# A minibinder against a bacterial nucleotidyltransferase

The target is a bacterial nucleotidyltransferase with this sequence: MNDKLANLLPEFKRASLRFKEVMEKEPDEFIRDSAIQRFEFTFELGWKAMKACLEEKGLKVYSPKEAIRSAFQEKIISREQGEVWLKMLETGNKTTHMYNEAMVKEIYNQLAAYVETAGQLVGELS

The starting minibinder has this sequence: MPDAYEKILKRVDRAEKFMKKKGIKDKAIYKMIKKLRKALKTRSISIIGAYIAFDKLSDAVIKANQ

All structures and binding outcomes described here are computed predictions, not measurements.

## The N-terminal loop and the contacts around target Gln37

For this binder, P2L is predicted to be binding-neutral. Pro2, in the binder's N-terminal loop, rests against target Thr96, and leucine does the same. The contact evidently does not need the rigid proline ring. The starting design remains the parent, meaning the best design so far, on which each new one is built and against which it is judged.

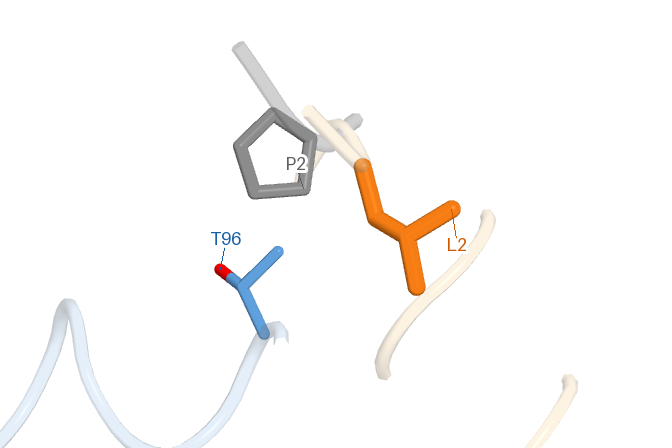
P2L beside target Thr96, with the old side chain in gray, the new one in orange and the target in blue. In every panel, a dashed line is a polar contact in that particular model; the text counts only contacts that most of the models share.

Following I8F, predicted binding to the target is unaltered. Ile8 in the binder's helix 1 only grazes target Gln37, whereas the larger phenylalanine packs against it. Meanwhile, binder Lys7 loses its packing with target Thr95, and binder Tyr51 with target Glu44. The gain and the losses may offset each other, and the parent keeps Ile8.

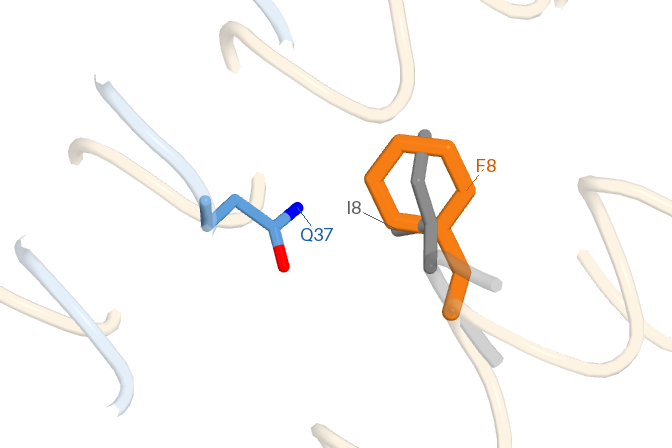
I8F with target Gln37.

With F54Y, binding holds steady in the model. Either ring at this position in the binder's helix 3 lies against target Gln37, and the added hydroxyl makes no new hydrogen bond to the target. Salt bridges from binder Arg14 to target Glu101 and from binder Asp55 to the target's own Arg14 disappear without evident cost. Phe54 stays.

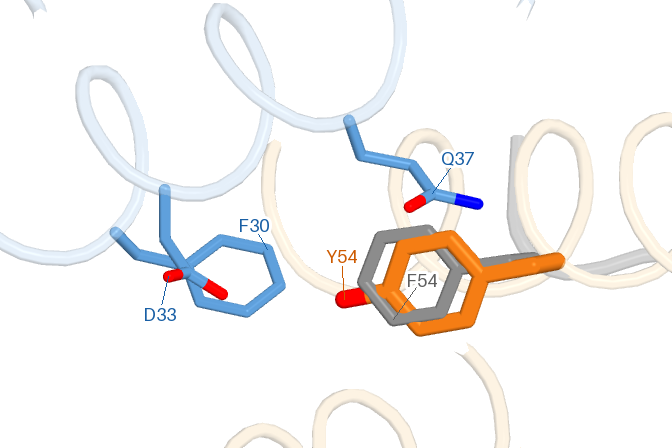
F54Y with target Phe30, Asp33 and Gln37.

## Helix 1 opposite target Asp33 and Glu101

R14T is predicted to hinder binding. In the parent, binder Arg14 lies along target Asp33 and forms salt bridges with it and with target Glu101. Threonine is short and neutral, and scarcely reaches Asp33. Binder Arg11 picks up a bridge to that aspartate, while the contacts of binder Tyr51 with target Glu44 and binder Asp55 with target Arg14 lapse. The likeliest cause of the decline is the removal of a long, positive side chain from an acidic patch. The mutation is dropped.

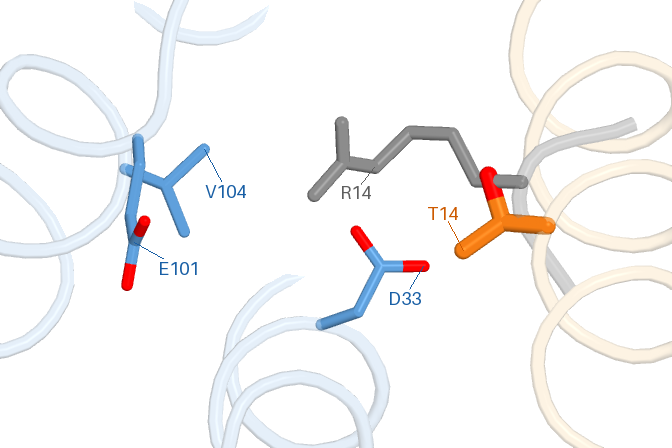
R14T with target Asp33, Glu101 and Val104.

## Helix 3 over target Phe41

Following I52E, computed binding is unchanged. Binder Ile52 sits against target Phe41, and glutamate preserves that contact. Its carboxylate forms a salt bridge with target Arg14 but also comes close to the like charge of target Glu11. Binder Asp55 gives up its own bridge to that arginine, and binder Lys7 no longer packs against target Thr95. One ion pair seems simply to replace another, and the parent stands.

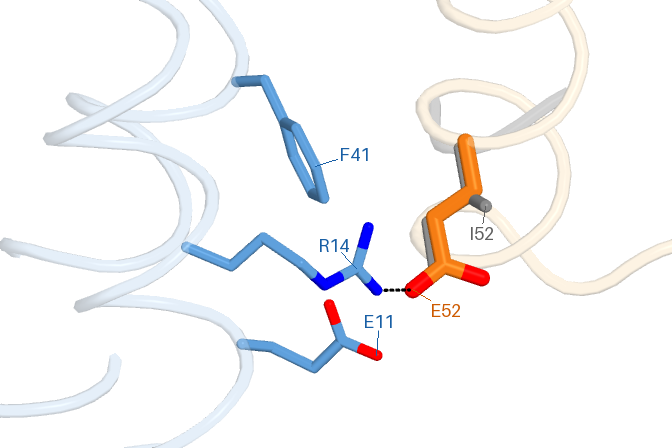
I52E with target Glu11, Arg14 and Phe41.

With I52L, modelled binding stays level. Leucine has the same volume as isoleucine, branches one carbon farther out, and still meets target Phe41. The bridge between binder Asp55 and target Arg14 is lost again with no apparent penalty, which suggests that it contributes little. Leucine is not adopted.

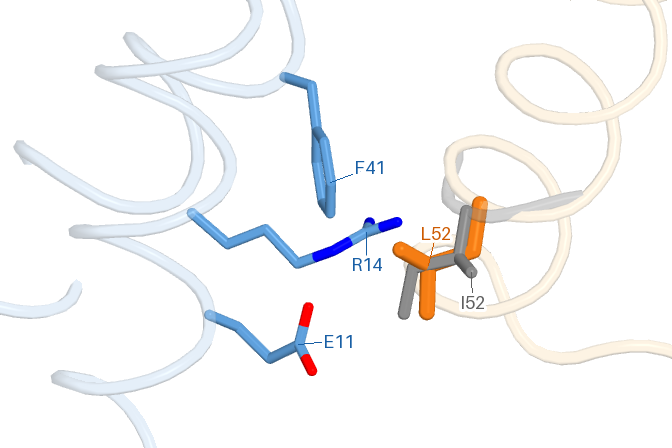
I52L with target Glu11, Arg14 and Phe41.

For this binder, I52V is expected to be neutral. Valine is one carbon smaller than isoleucine yet still reaches target Phe41, and no other contact changes. Packing on this ring appears undemanding about the exact shape of binder residue 52, which remains isoleucine.

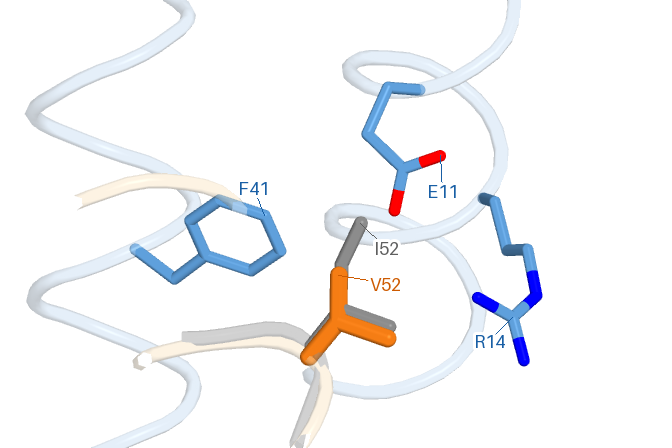
I52V with target Glu11, Arg14 and Phe41.

## The edge near target Thr96

Following P2N, predicted binding is much the same. Binder Pro2 leans on target Thr96, but the polar asparagine makes no lasting contact with the target. Since leucine keeps the contact and asparagine loses it with the same result, this part of the loop probably bears little load. The parent retains proline.

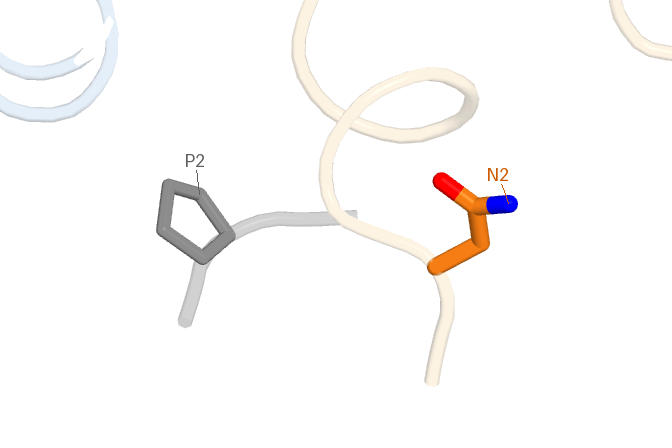
P2N, with the old binder laid onto the new pose and no target residue near enough to draw.

With K10L, binding to the target rises in the model. Lys10 in the binder's helix 1 only brushes target Thr96, and leucine makes similarly light contact with target Met98. The neighbouring binder Arg11 now packs against Met98 as well. These small changes do not fully explain the gain. Leucine favors helices and removes a charge from a strongly basic stretch, so it may help settle helix 1 against the target. The K10L design becomes the parent.

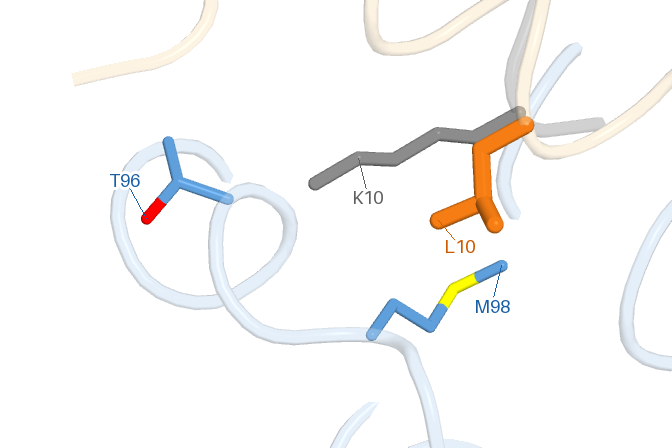
K10L with target Thr96 and Met98.

## The surface from target Arg38 to Phe30 and Asp33

In the new parent, D55L is predicted to be binding-neutral. Binder Asp55, in helix 3, forms salt bridges with target Arg14, Arg18 and Arg38. Leucine forfeits them and instead packs against target Arg38 and Phe41. Binder Ser58 gains a hydrogen bond to target Arg38, while binder Lys7 loses its packing with target Thr95. Nonpolar contact and the new hydrogen bond may compensate for the missing ion pairs, but there is no net benefit, and Asp55 stays.

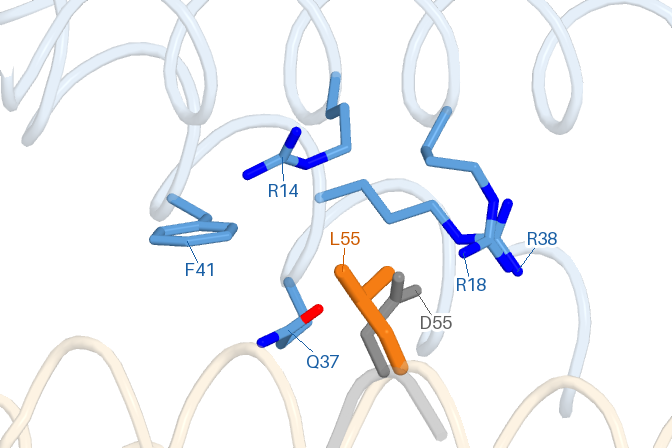
D55L with target Arg14, Arg18, Gln37, Arg38 and Phe41.

Following V61F, computed binding is unaltered. Binder Val61, late in helix 3, touches target Phe30, as does the phenylalanine that replaces it. Binder Ile24 and Asn65 also come into contact with Phe30, and Asn65 hydrogen-bonds to target Asp28. In exchange, binder Ala15 and Ser58 leave Phe30, and binder Arg14 loses its packing with target Asp33. The extra bulk seems to redistribute contacts without improving the fit, and the mutation is not carried forward.

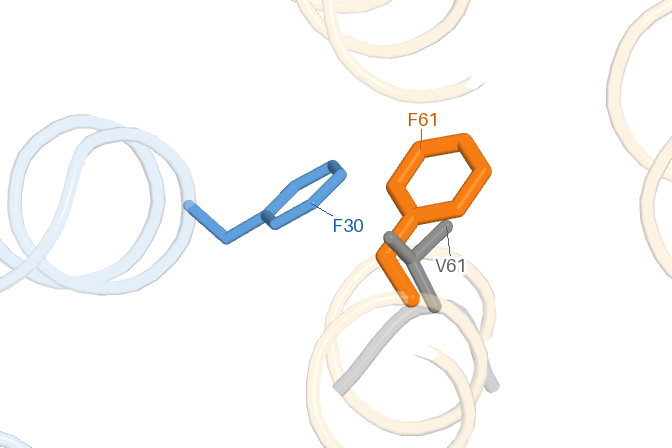
V61F with target Phe30.

With R14L, binding drops sharply in the model. Leucine cannot form the salt bridges that binder Arg14 makes with target Asp33 and Glu101, and it hardly touches Asp33. The losses spread toward the binder's N-terminus: Lys7 loses its bridge to target Glu40 and its packing with target Thr95, and Met1 leaves target Thr96. A new contact between binder Ile47 and target Glu44 does not make up for them. Since both a small polar residue and a hydrophobic one fall short, the acidic patch probably needs arginine's charge and reach. The parent keeps Arg14.

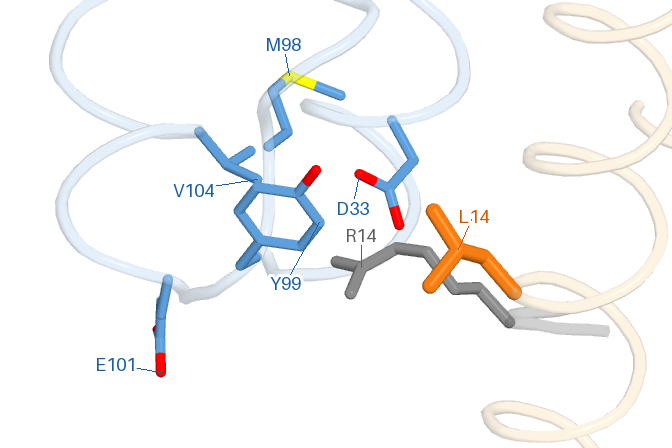
R14L with target Asp33, Met98, Tyr99, Glu101 and Val104.

## Helix 3 from target Glu11 to Ser34

For this binder, I48K is predicted to help binding. Binder Ile48 lies against target Phe41 and Leu45. Lysine gives up Leu45 but keeps Phe41, and it also runs alongside target Glu11 and forms a salt bridge with it. This plausibly suits a site where an aromatic ring adjoins an acid, since lysine offers a hydrocarbon stem to one and a charged tip to the other.

Farther away, binder Phe18 meets target Asp28, binder Ile62 meets target Lys25, and binder Ser58 hydrogen-bonds to target Arg38. Packing of binder Lys7 with target Thr96 and of binder Ile52 with target Glu11 is lost. A small shift of the whole binder may therefore contribute too. The K10L+I48K design becomes the parent.

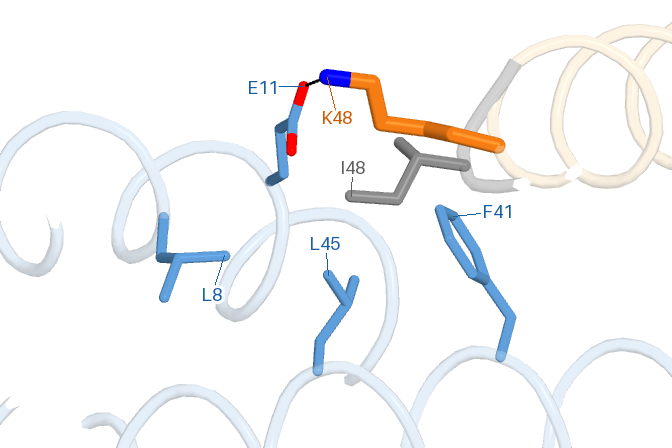
I48K with target Leu8, Glu11, Phe41 and Leu45.

Following S58N, predicted binding is reduced. Binder Ser58 sits against target Phe30 and hydrogen-bonds to target Arg38. Asparagine keeps the Phe30 contact but exchanges the Arg38 bond for packing and a hydrogen bond with target Ser34, and binder Phe54 loses touch with Phe30. Either the changed hydrogen bond or crowding by the larger side chain could be responsible. Ser58 is retained.

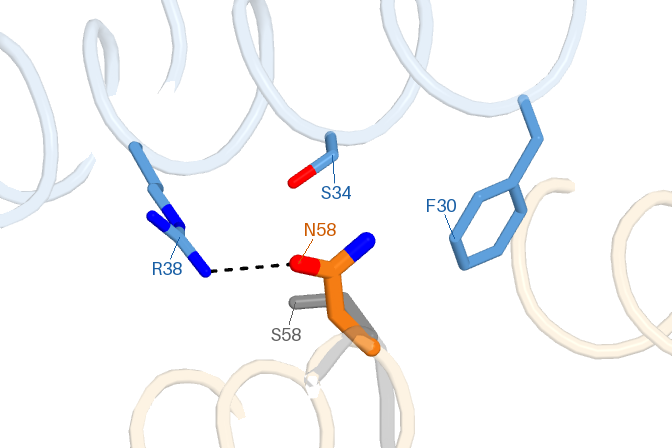
S58N with target Phe30, Ser34 and Arg38.

## The N-terminus and the face of helix 3

With M1S, modelled binding holds steady. The binder's Met1 rests on target His97, whereas the shorter serine finds no stable partner. As at position 2, a loop contact can go without apparent cost, perhaps because the chain end is mobile. The parent is unchanged.

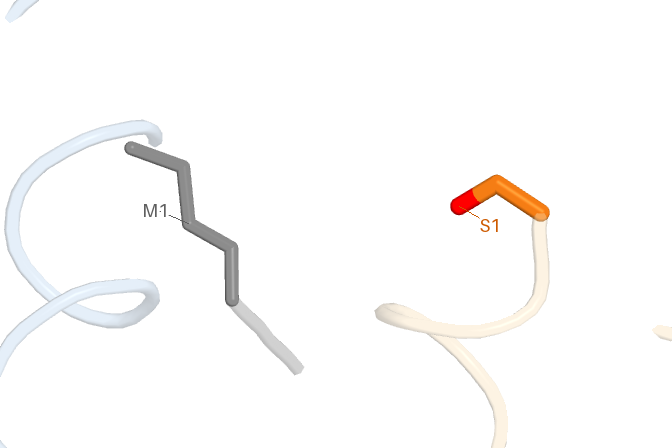
M1S, with the old binder superposed on the new pose and no target residue close enough to show.

For this binder, S58A is computed to be binding-neutral. Alanine keeps the contact with target Phe30 but cannot hydrogen-bond to target Arg38, and binder Ile62 slips away from target Lys25. The Arg38 bond thus appears dispensable, which makes size the better explanation for the decline with asparagine. Alanine offers no advantage, so serine stays.

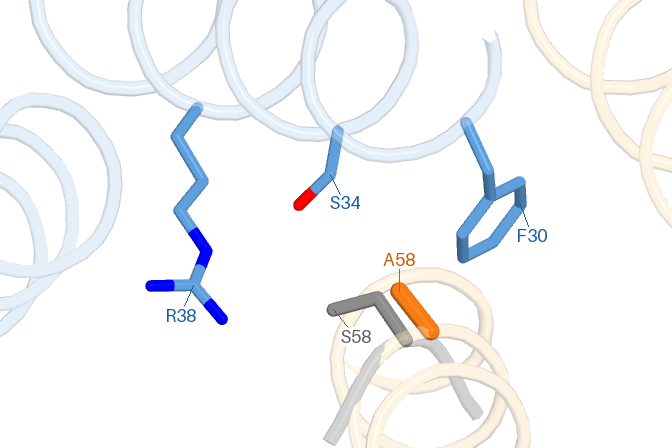
S58A with target Phe30, Ser34 and Arg38.

Following I52L, now made in the K10L+I48K parent, predicted binding is again unaltered. Leucine takes over isoleucine's contact with target Phe41, and nothing else changes. Binder position 52 remains tolerant with a lysine one helical turn away, and the parent keeps isoleucine.

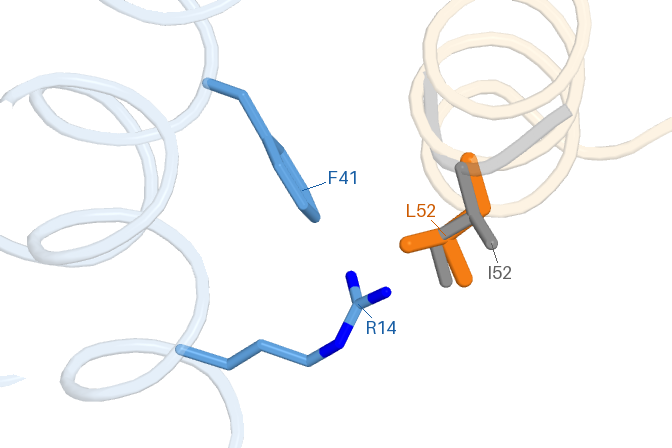
I52L with target Arg14 and Phe41.

## The interface as a whole

The best design overall is K10L+I48K, which is predicted to bind far better than the starting design and has a confidently modelled interface.

Its sequence is: MPDAYEKILLRVDRAEKFMKKKGIKDKAIYKMIKKLRKALKTRSISIKGAYIAFDKLSDAVIKANQ

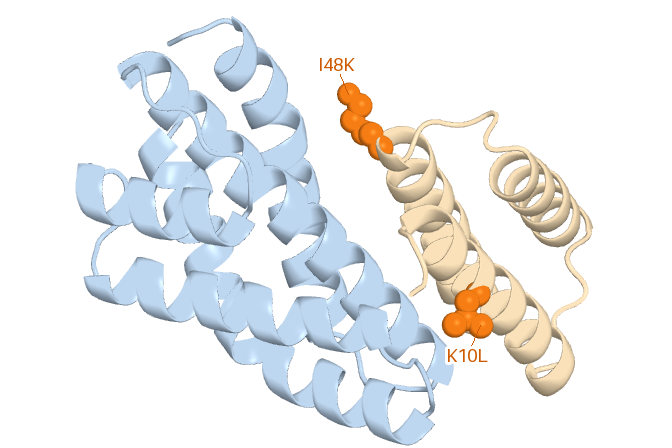
The final complex, with the target in pale blue, the binder in pale orange and the side chains changed by K10L+I48K as orange spheres.

The predictions favor a binder whose helix 1 presents long, positive side chains to the target's acids. The clearest requirement is binder Arg14, paired with target Asp33 and Glu101. Binder Lys7 and Arg11 pair with target Glu40, and binder Lys21 with target Glu29, although no mutation tests these directly. At binder position 10, leucine is preferred to lysine. In the final model it joins binder Arg11 and Arg14 around target Tyr99, an arrangement that may account for its benefit.

Along helix 3, the predictions favor lysine over isoleucine at position 48, where one side chain can both cover target Phe41 and pair with target Glu11. Binder position 58 is best kept small, as serine or alanine. It faces target Phe30, which is otherwise surrounded by the binder's nonpolar Ala15, Phe18, Phe54, Val61 and Ile62. Binder Asp55 and Asp59 complement target Arg18 and Arg38, though leucine serves about as well at position 55.

Binder positions 1, 2 and 52 accept every replacement tried, and larger aromatic side chains at 8, 54 and 61 bring no predicted gain. The changes to avoid, according to the predictions, are a shorter, uncharged residue in place of binder Arg14 and a bulkier one such as asparagine at position 58.